# Designing a minibinder for the co-chaperonin GroES

The target is the bacterial co-chaperonin GroES: MNLTPLRDRVILEPKVDEAKSKGGVILPETASKERPHEGTVLAIGTGRRNAKGDVIPMQVRKGDSVIFSEYAGTEIEIEGKKHIIVKEDDILAVL

The starting design is a 93-residue minibinder: SEEEERQARIEELRELIRYIEGIIRQILNNLPEYRRQLAGIGEEEEALGGIGAADIALRRRHVYKKMSDNHENLAMMIYIKAQAEAELARLQQ

Predicted starting complex, target first:
């Protein structure tokens, strides 16, 4: 099922974090700090428009590996796999 | 043919609508969890009596960010669904 997000939205497949909750690895400093999350871009919007009406090009592409803010976006499940819908602004880096 | 293409589009739109409805349900189901998280932060804040106020504030902002993103993404899904429904209605008339 192909869903194309609107504007500046990006659909990510996050790297599985089950190990942090199952493995019991506790990093005290990281427990109280924002930690980078990694994911793969599956779909992107066409870009948001600026005040003049120009489309601002997306800075990520389908297939990119990215780092995004831990507390950003909406988690959904698609075909049994976790996905996250985020704003492009919440993507911190392309790997 | 044109009729085969029309029927194929109708089925595509029906599948998209069902798919989006599933996503909307998931987004709506996140709301009770966010409310529980806020309540838990409030209980901890009361128990700490003002100690760690900056940490408490940051944790609240993170939950509010999640809620804001949740509402914006919900609105997007509702819009996409409405557009698909409008096109479906036109094709069936």
């Amino acid at each position: 099922m192909n869903l194309t997000p609107l504007r500046d939205r990006v659909i990510l497949e996050p790297k599985v974090d089950e190990a942090k909750s199952k493995g019991g690895v506790i990093l005290p400093e990281t427990a109280s700090k924002e930690r980078p999350h990694e994911g793969t871009v599956l779909a992107i919007g066409t870009g948001r428009r600026n005040a003049k009406g120009d489309v601002i090009p997306m800075q990520v592409r389908k297939g990119d590996s990215v780092i995004f803010s831990e507390y950003a976006g909406t988690e959904i499940e698609i075909e049994g796999k976790k996905h996250i819908i985020v704003k492009e602004d919440d993507i911190l880096a392309v790997l | 043919s044109e009729e085969e293409e029309r029927q194929a589009r109708i089925e595509e739109l029906r599948e998209l609508i069902r798919y989006i409805e599933g996503i909307i349900r998931q987004i709506l189901n996140n709301l009770p969890e966010y409310r529980r998280q806020l309540a838990g932060i409030g209980e901890e804040e009361e128990a700490l009596g003002g100690i760690g106020a900056a940490d408490i504030a940051l944790r609240r902002r993170h939950v509010y960010k999640k809620m804001s993103d949740n509402h914006e993404n919900l609105a997007m899904m509702i819009y996409i669904k409405a557009q698909a429904e409008a096109e479906l209605a036109r094709l069936q008339q």

All structures and binding outcomes described here come from prediction, and none has been measured.

## Binder helix 2 and the target loop around Gly73

The first step is D69H. Following this replacement, the target is predicted to be bound far worse than by the starting design. The binder's Asp69, on helix 2, rests against target Gly73 and hydrogen-bonds to its backbone, despite the like charge of target Asp90 nearby. With histidine, the binder cannot be placed reliably, perhaps because the ring is too bulky for so close an approach. Asp69 stays.

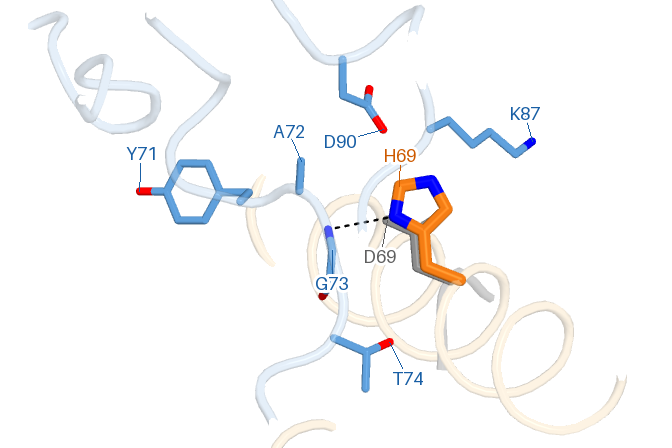
D69H, with the old side chain in gray, the new one in orange and target residues, including Gly73 and Asp90, in blue. The close-ups each come from a single predicted structure, whose polar contacts are dashed; the text counts only contacts that most of the models share.

If K65Q, K66Y and M77L are made together on helix 2, binding is likely to be far poorer. Gln65 gives up the salt bridge from Lys65 to target Asp90, and Leu77 only grazes target Leu3, where Met77 sits snugly. Tyr66 keeps contact with target Tyr71 and adds a hydrogen bond to target Arg35, which apparently does not compensate. No single replacement can be blamed, and all are dropped.

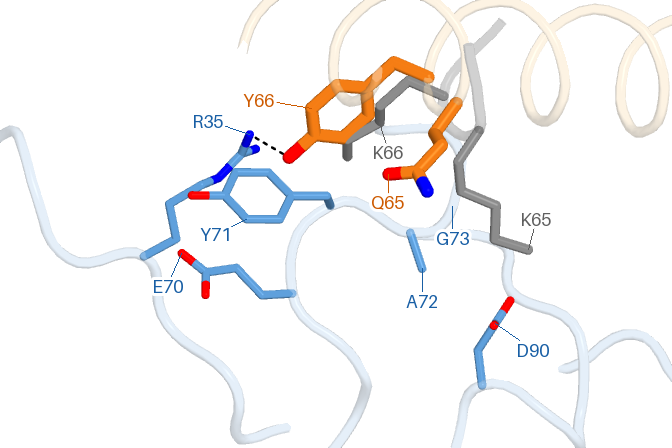
K66Y and K65Q near target Arg35, Tyr71, Ala72 and Asp90.

## Helix 1 and its neighbours on helix 2

Once P32A is introduced, the binder is predicted to bind more tightly. Neither proline nor alanine at this helix 1 position holds a contact with the target. Elsewhere, binder Asn30 gains a hydrogen bond to the backbone of target Glu75, and binder Asn70 settles against target Thr74. Proline disrupts helical hydrogen bonding, so alanine may let the helix present its neighbours better. This variant becomes the current lead.

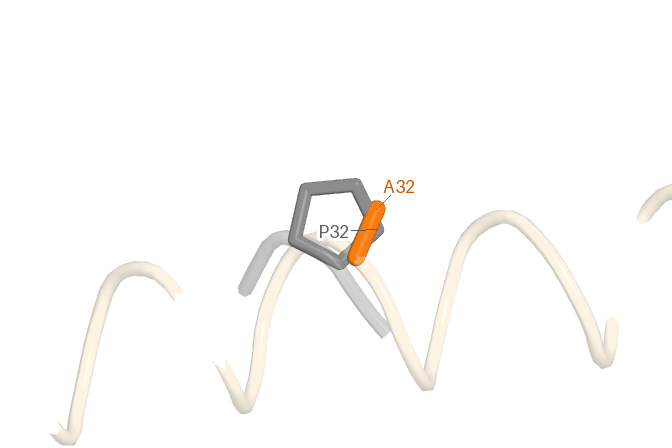
P32A, with no target residue near enough to be drawn.

Following I27Y, H62L and K66I, the target is expected to be bound far worse than by the current lead. In the lead, Ile27 on helix 1 lies against target Thr74, while His62 and Lys66 on helix 2 meet target Tyr71. The variant has no dependable docking, so its contacts cannot be read. Crowding by the larger Tyr27 is one possibility among several, and the lead is unchanged.

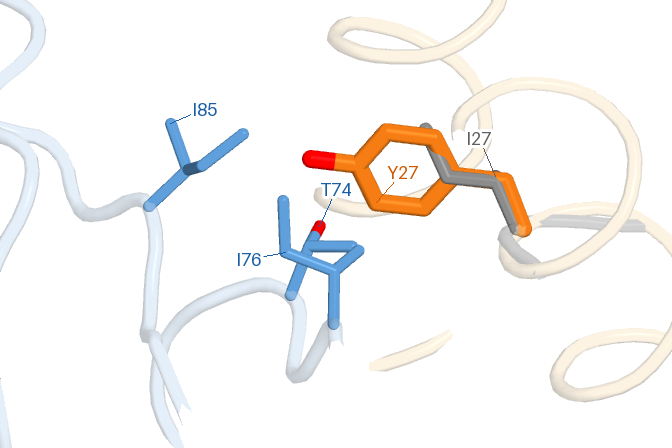
I27Y laid onto the earlier design's pose, beside target Thr74, Ile76 and Ile85.

If I23S, K66L and M77F are made, binding is likely to be comparable. Binder Ser23 still meets target Ile76, Leu66 covers target Ala72 as well as Tyr71, and Phe77 reaches target Ile85 as well as Leu3. Binder Lys65 loses its contact with target Ala72 but also its closeness to the like-charged target Lys87. Gains and losses may cancel here, and the set is not carried forward.

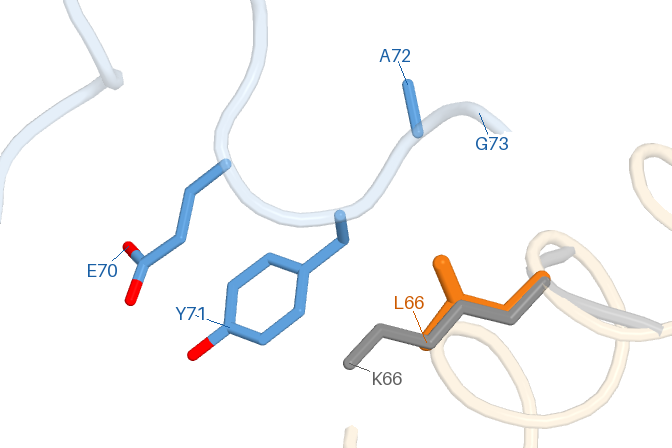
K66L beside target Glu70, Tyr71, Ala72 and Gly73.

With R9E in place, the binder is predicted to bind about as before. The binder's Arg9 lies early in helix 1 and makes no lasting target contact, nor does the glutamate. That probably explains why even a charge reversal matters so little. The lead keeps arginine.

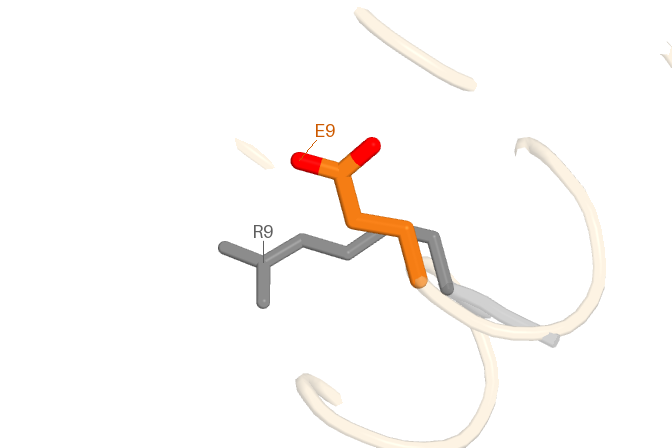
R9E in the binder, with no target residue close enough to show.

## The charged patch and the target's N-terminal region

Following E72T, the target is predicted to be bound far worse. The binder's Glu72, on helix 2, forms salt bridges with the target's Arg9 and Lys87. Threonine is short and neutral, and the modelled complex has no trustworthy arrangement with it. The likely cause is the loss of an acid that reaches these basic residues, and Glu72 is retained.

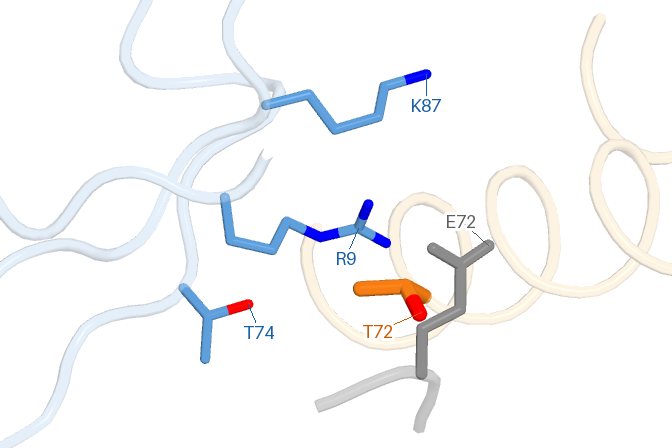
E72T with target Arg9, Thr74 and Lys87.

If Y19I, K65L and N70T are combined, binding is likely to be poorer. Binder Tyr19 lies against target Met1, Leu3 and Ile78, whereas Ile19 only brushes target Ile78 and Glu79. Leu65 loses the salt bridge to target Asp90, and Thr70 scarcely reaches target Thr74. Binder Ile27 also leaves Thr74, and binder His62 and Lys66 leave target Tyr71. Earlier in helix 1, Glu12 gains a hydrogen bond to target Asn2, Leu16 meets target Leu3, and Glu15 nears the like-charged target Glu79. Contact seems to shift toward the target's N-terminus at the expense of its Tyr71 loop. The combination is set aside.

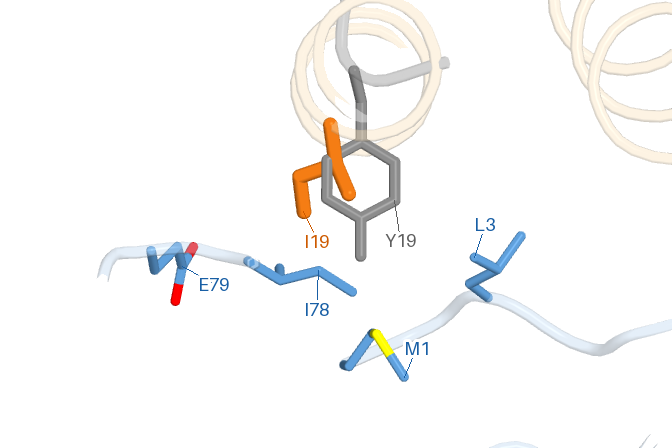
Y19I among target Met1, Leu3, Ile78 and Glu79.

Once E72H is made, the binder is expected to bind far more loosely, and no reliable complex emerges. Histidine is larger than threonine but likewise offers no negative charge to target Arg9 and Lys87. Taken together, these replacements suggest that polarity alone cannot stand in for the salt bridges, so the lead keeps Glu72.

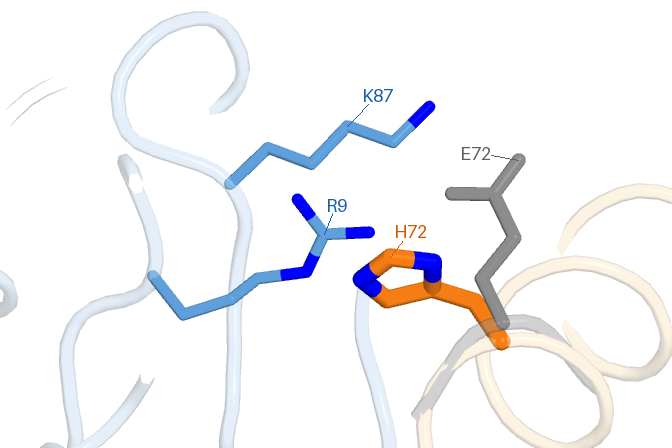
E72H overlaid on the earlier design's pose, with target Arg9 and Lys87.

## The binder's loop and the helix 1 face near target Leu3

Following I51V, the target is predicted to be bound about as well as by the current lead. Position 51 sits in a binder loop, and neither side chain stays in touch with the target, so trimming one carbon presumably leaves the interface alone. The replacement is not kept.

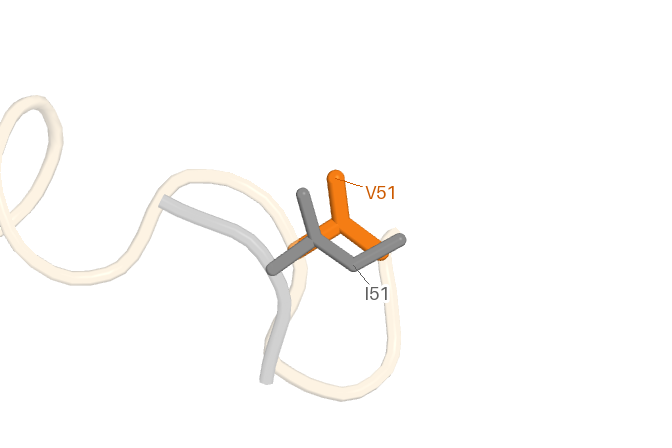
I51V, with no target residue within drawing distance.

If Y19I is made alone, binding is likely to be better. Ile19 again trades tyrosine's broad contact for a light touch on target Ile78 and Glu79, and binder Glu15 again nears that glutamate. However, binder Leu16 and Ile20 now close against target Leu3, so the smaller side chain may let helix 1 seat its other hydrophobic residues. This becomes the current lead. It also suggests that the earlier setback came from adding K65L, N70T or both.

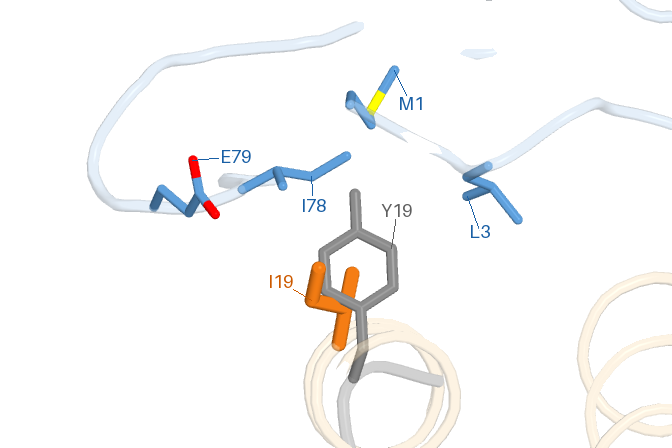
Y19I as a single replacement, near target Met1, Leu3, Ile78 and Glu79.

Once I19L, L28H and K66L are introduced, the binder is predicted to bind more tightly again. Leu19 lies against target Met1 and Ile78, where Ile19 makes only glancing contact. Leu66 gives up the salt bridge that Lys66 makes to target Glu75 in the current lead, but covers target Tyr71 and Ala72 with nonpolar surface. Position 28 has no lasting contact either way. Binder Asn70 gains hydrogen bonds to target Thr74 and the Gly73 backbone, and binder Glu15 draws away from target Glu79, while Ile23 and Lys65 lose touch with target Ile78 and Ala72, respectively. The credit cannot be divided, and all three replacements pass into the current lead.

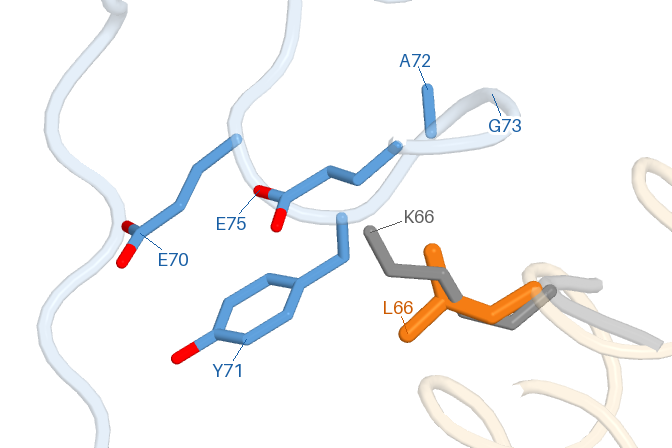
K66L with target Tyr71, Ala72 and Glu75.

## The centre of helix 2 against the target's strands

Following N73E, the target is expected to be bound far worse. Binder Asn73 nestles against target Thr74 and Ile85, hydrogen-bonding to target Arg9, Thr74 and the Ile85 backbone. With glutamate, the binder's placement becomes uncertain. An amide both donates and accepts hydrogen bonds, whereas a carboxylate only accepts, which could break this network. Asn73 stays.

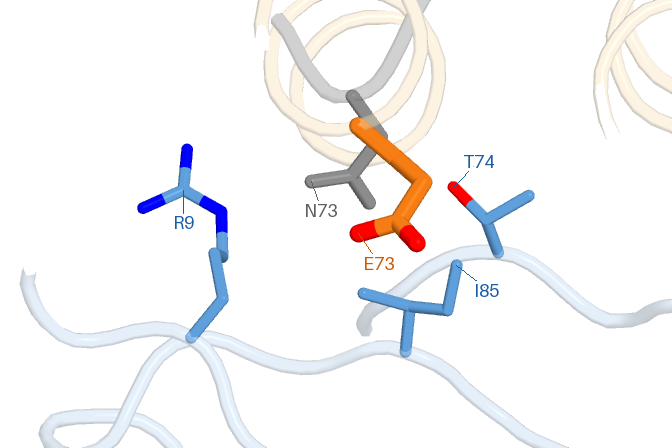
N73E laid onto the earlier design's pose, among target Arg9, Thr74 and Ile85.

If N70H is made, binding is likely to be comparable. His70 still leans on target Thr74 but lacks the hydrogen bonds of Asn70, and binder Lys65 moves near the like-charged target Lys87. Those bonds therefore seem dispensable, at least while contact with Thr74 remains. The lead does not change.

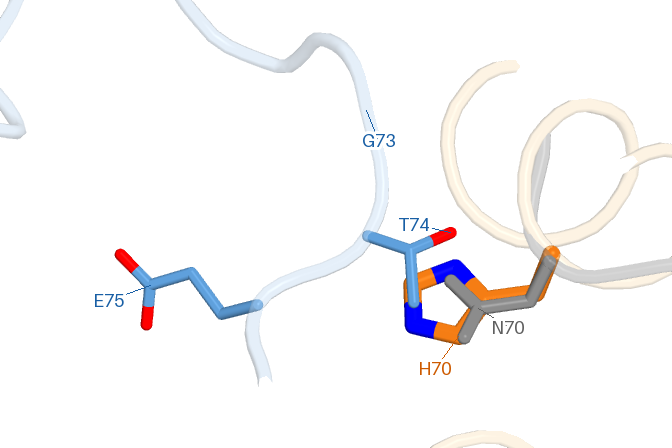
N70H beside target Gly73, Thr74 and Glu75.

With N73D in place, the binder is predicted to bind far more loosely and finds no convincing position on the target. Aspartate is nearly the size of asparagine, so extra length cannot explain both results at this site. The shared problem is more probably the added charge or the missing donor for the backbone of target Ile85. Asn73 is kept again.

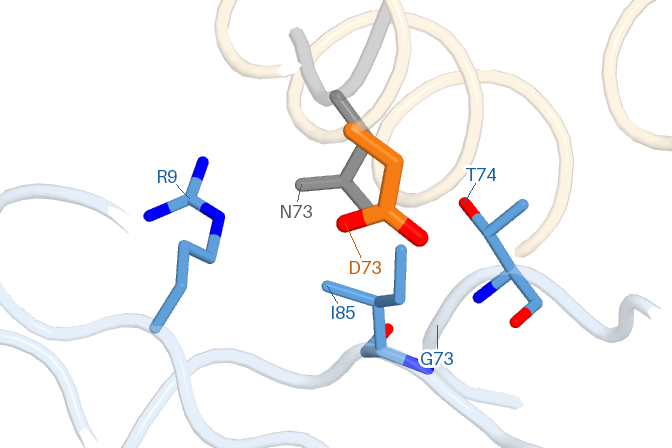
N73D overlaid on the earlier design's pose, with target Arg9, Gly73, Thr74 and Ile85.

## The hydrophobic stretch from target Leu3 to Leu6

Following M76R, the target is predicted to be bound far worse. Binder Met76, on helix 2, fits against target Pro5, Leu6 and Arg9. The variant yields no reliable docking, plausibly because it brings a positive charge into a largely nonpolar site beside the target's own arginine. Met76 remains.

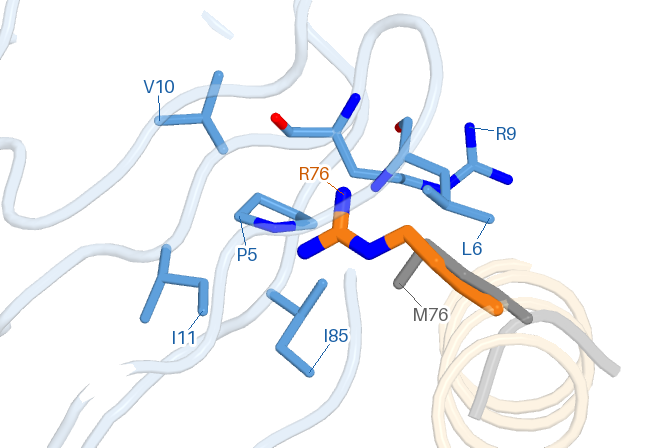
M76R laid onto the earlier design's pose, near target Pro5, Leu6, Arg9 and Ile85.

If L16I is made, binding is likely to be much the same. Leu16 on helix 1 rests on target Leu3, while Ile16 only skims target Asn2. Binder Leu19 takes up contact with Leu3, which may make up the difference. The lead keeps Leu16.

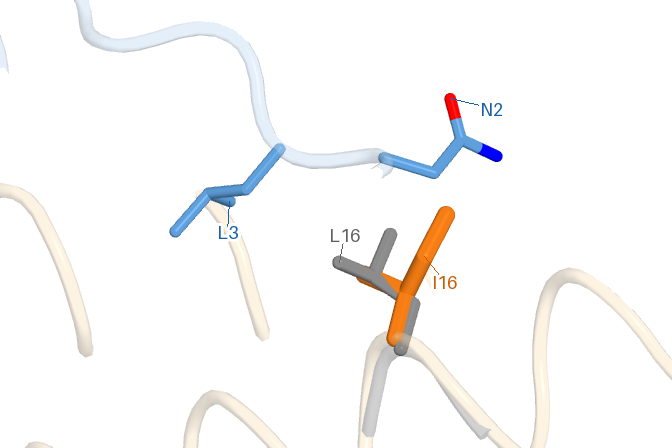
L16I beside target Asn2 and Leu3.

Once I27Y, H62F and I80Y are made, the binder is expected to bind far more loosely. In the lead, Ile27 meets target Thr74, His62 meets target Tyr71, and Ile80 lies against target Leu3 and Leu6. Each replacement adds aromatic bulk, but the variant cannot be placed well enough to show which matters. I27Y also appears in an earlier damaging set, making it a suspect, though it is never tried alone. The set is dropped.

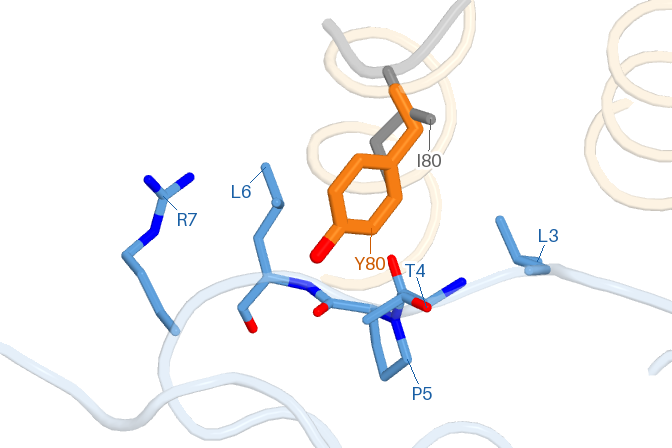
I80Y overlaid on the earlier design's pose, along target Leu3 to Arg7.

## The interface as a whole

The best design carries Y19L, L28H, P32A and K66L relative to the start. It is predicted to bind far better than the starting design, and its interface is modelled with confidence.

Its sequence is: SEEEERQARIEELRELIRLIEGIIRQIHNNLAEYRRQLAGIGEEEEALGGIGAADIALRRRHVYKLMSDNHENLAMMIYIKAQAEAELARLQQ

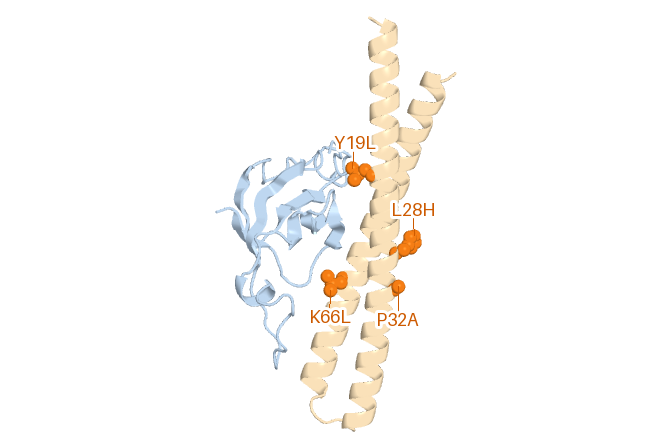
The final complex, with the target in pale blue, the binder in pale orange and side chains that differ from the start as orange spheres.

The predictions favor a precise polar centre on binder helix 2: aspartate at 69 for the backbone of target Gly73, glutamate at 72 for target Arg9 and Lys87, and a neutral amide at 73 for target Arg9, Thr74 and Ile85. Lysine at 65, paired with target Asp90, also looks worth keeping, although it is only replaced in combination.

Around that centre they favor moderately sized hydrophobic side chains. Binder Met76 covers target Pro5 and Leu6, while binder Leu16, Ile20, Met77 and Ile80 surround target Leu3. Binder Leu19 meets target Met1 and Ile78, and binder Leu66 meets target Tyr71 and Ala72.

The predictions argue against histidine at binder position 69, losing the acid at 72, an acid at 73 and arginine at 76, and less certainly against tyrosine at 27. On helix 1 they prefer alanine to proline at 32 and an aliphatic side chain to tyrosine at 19, apparently because these let neighbouring residues reach the target.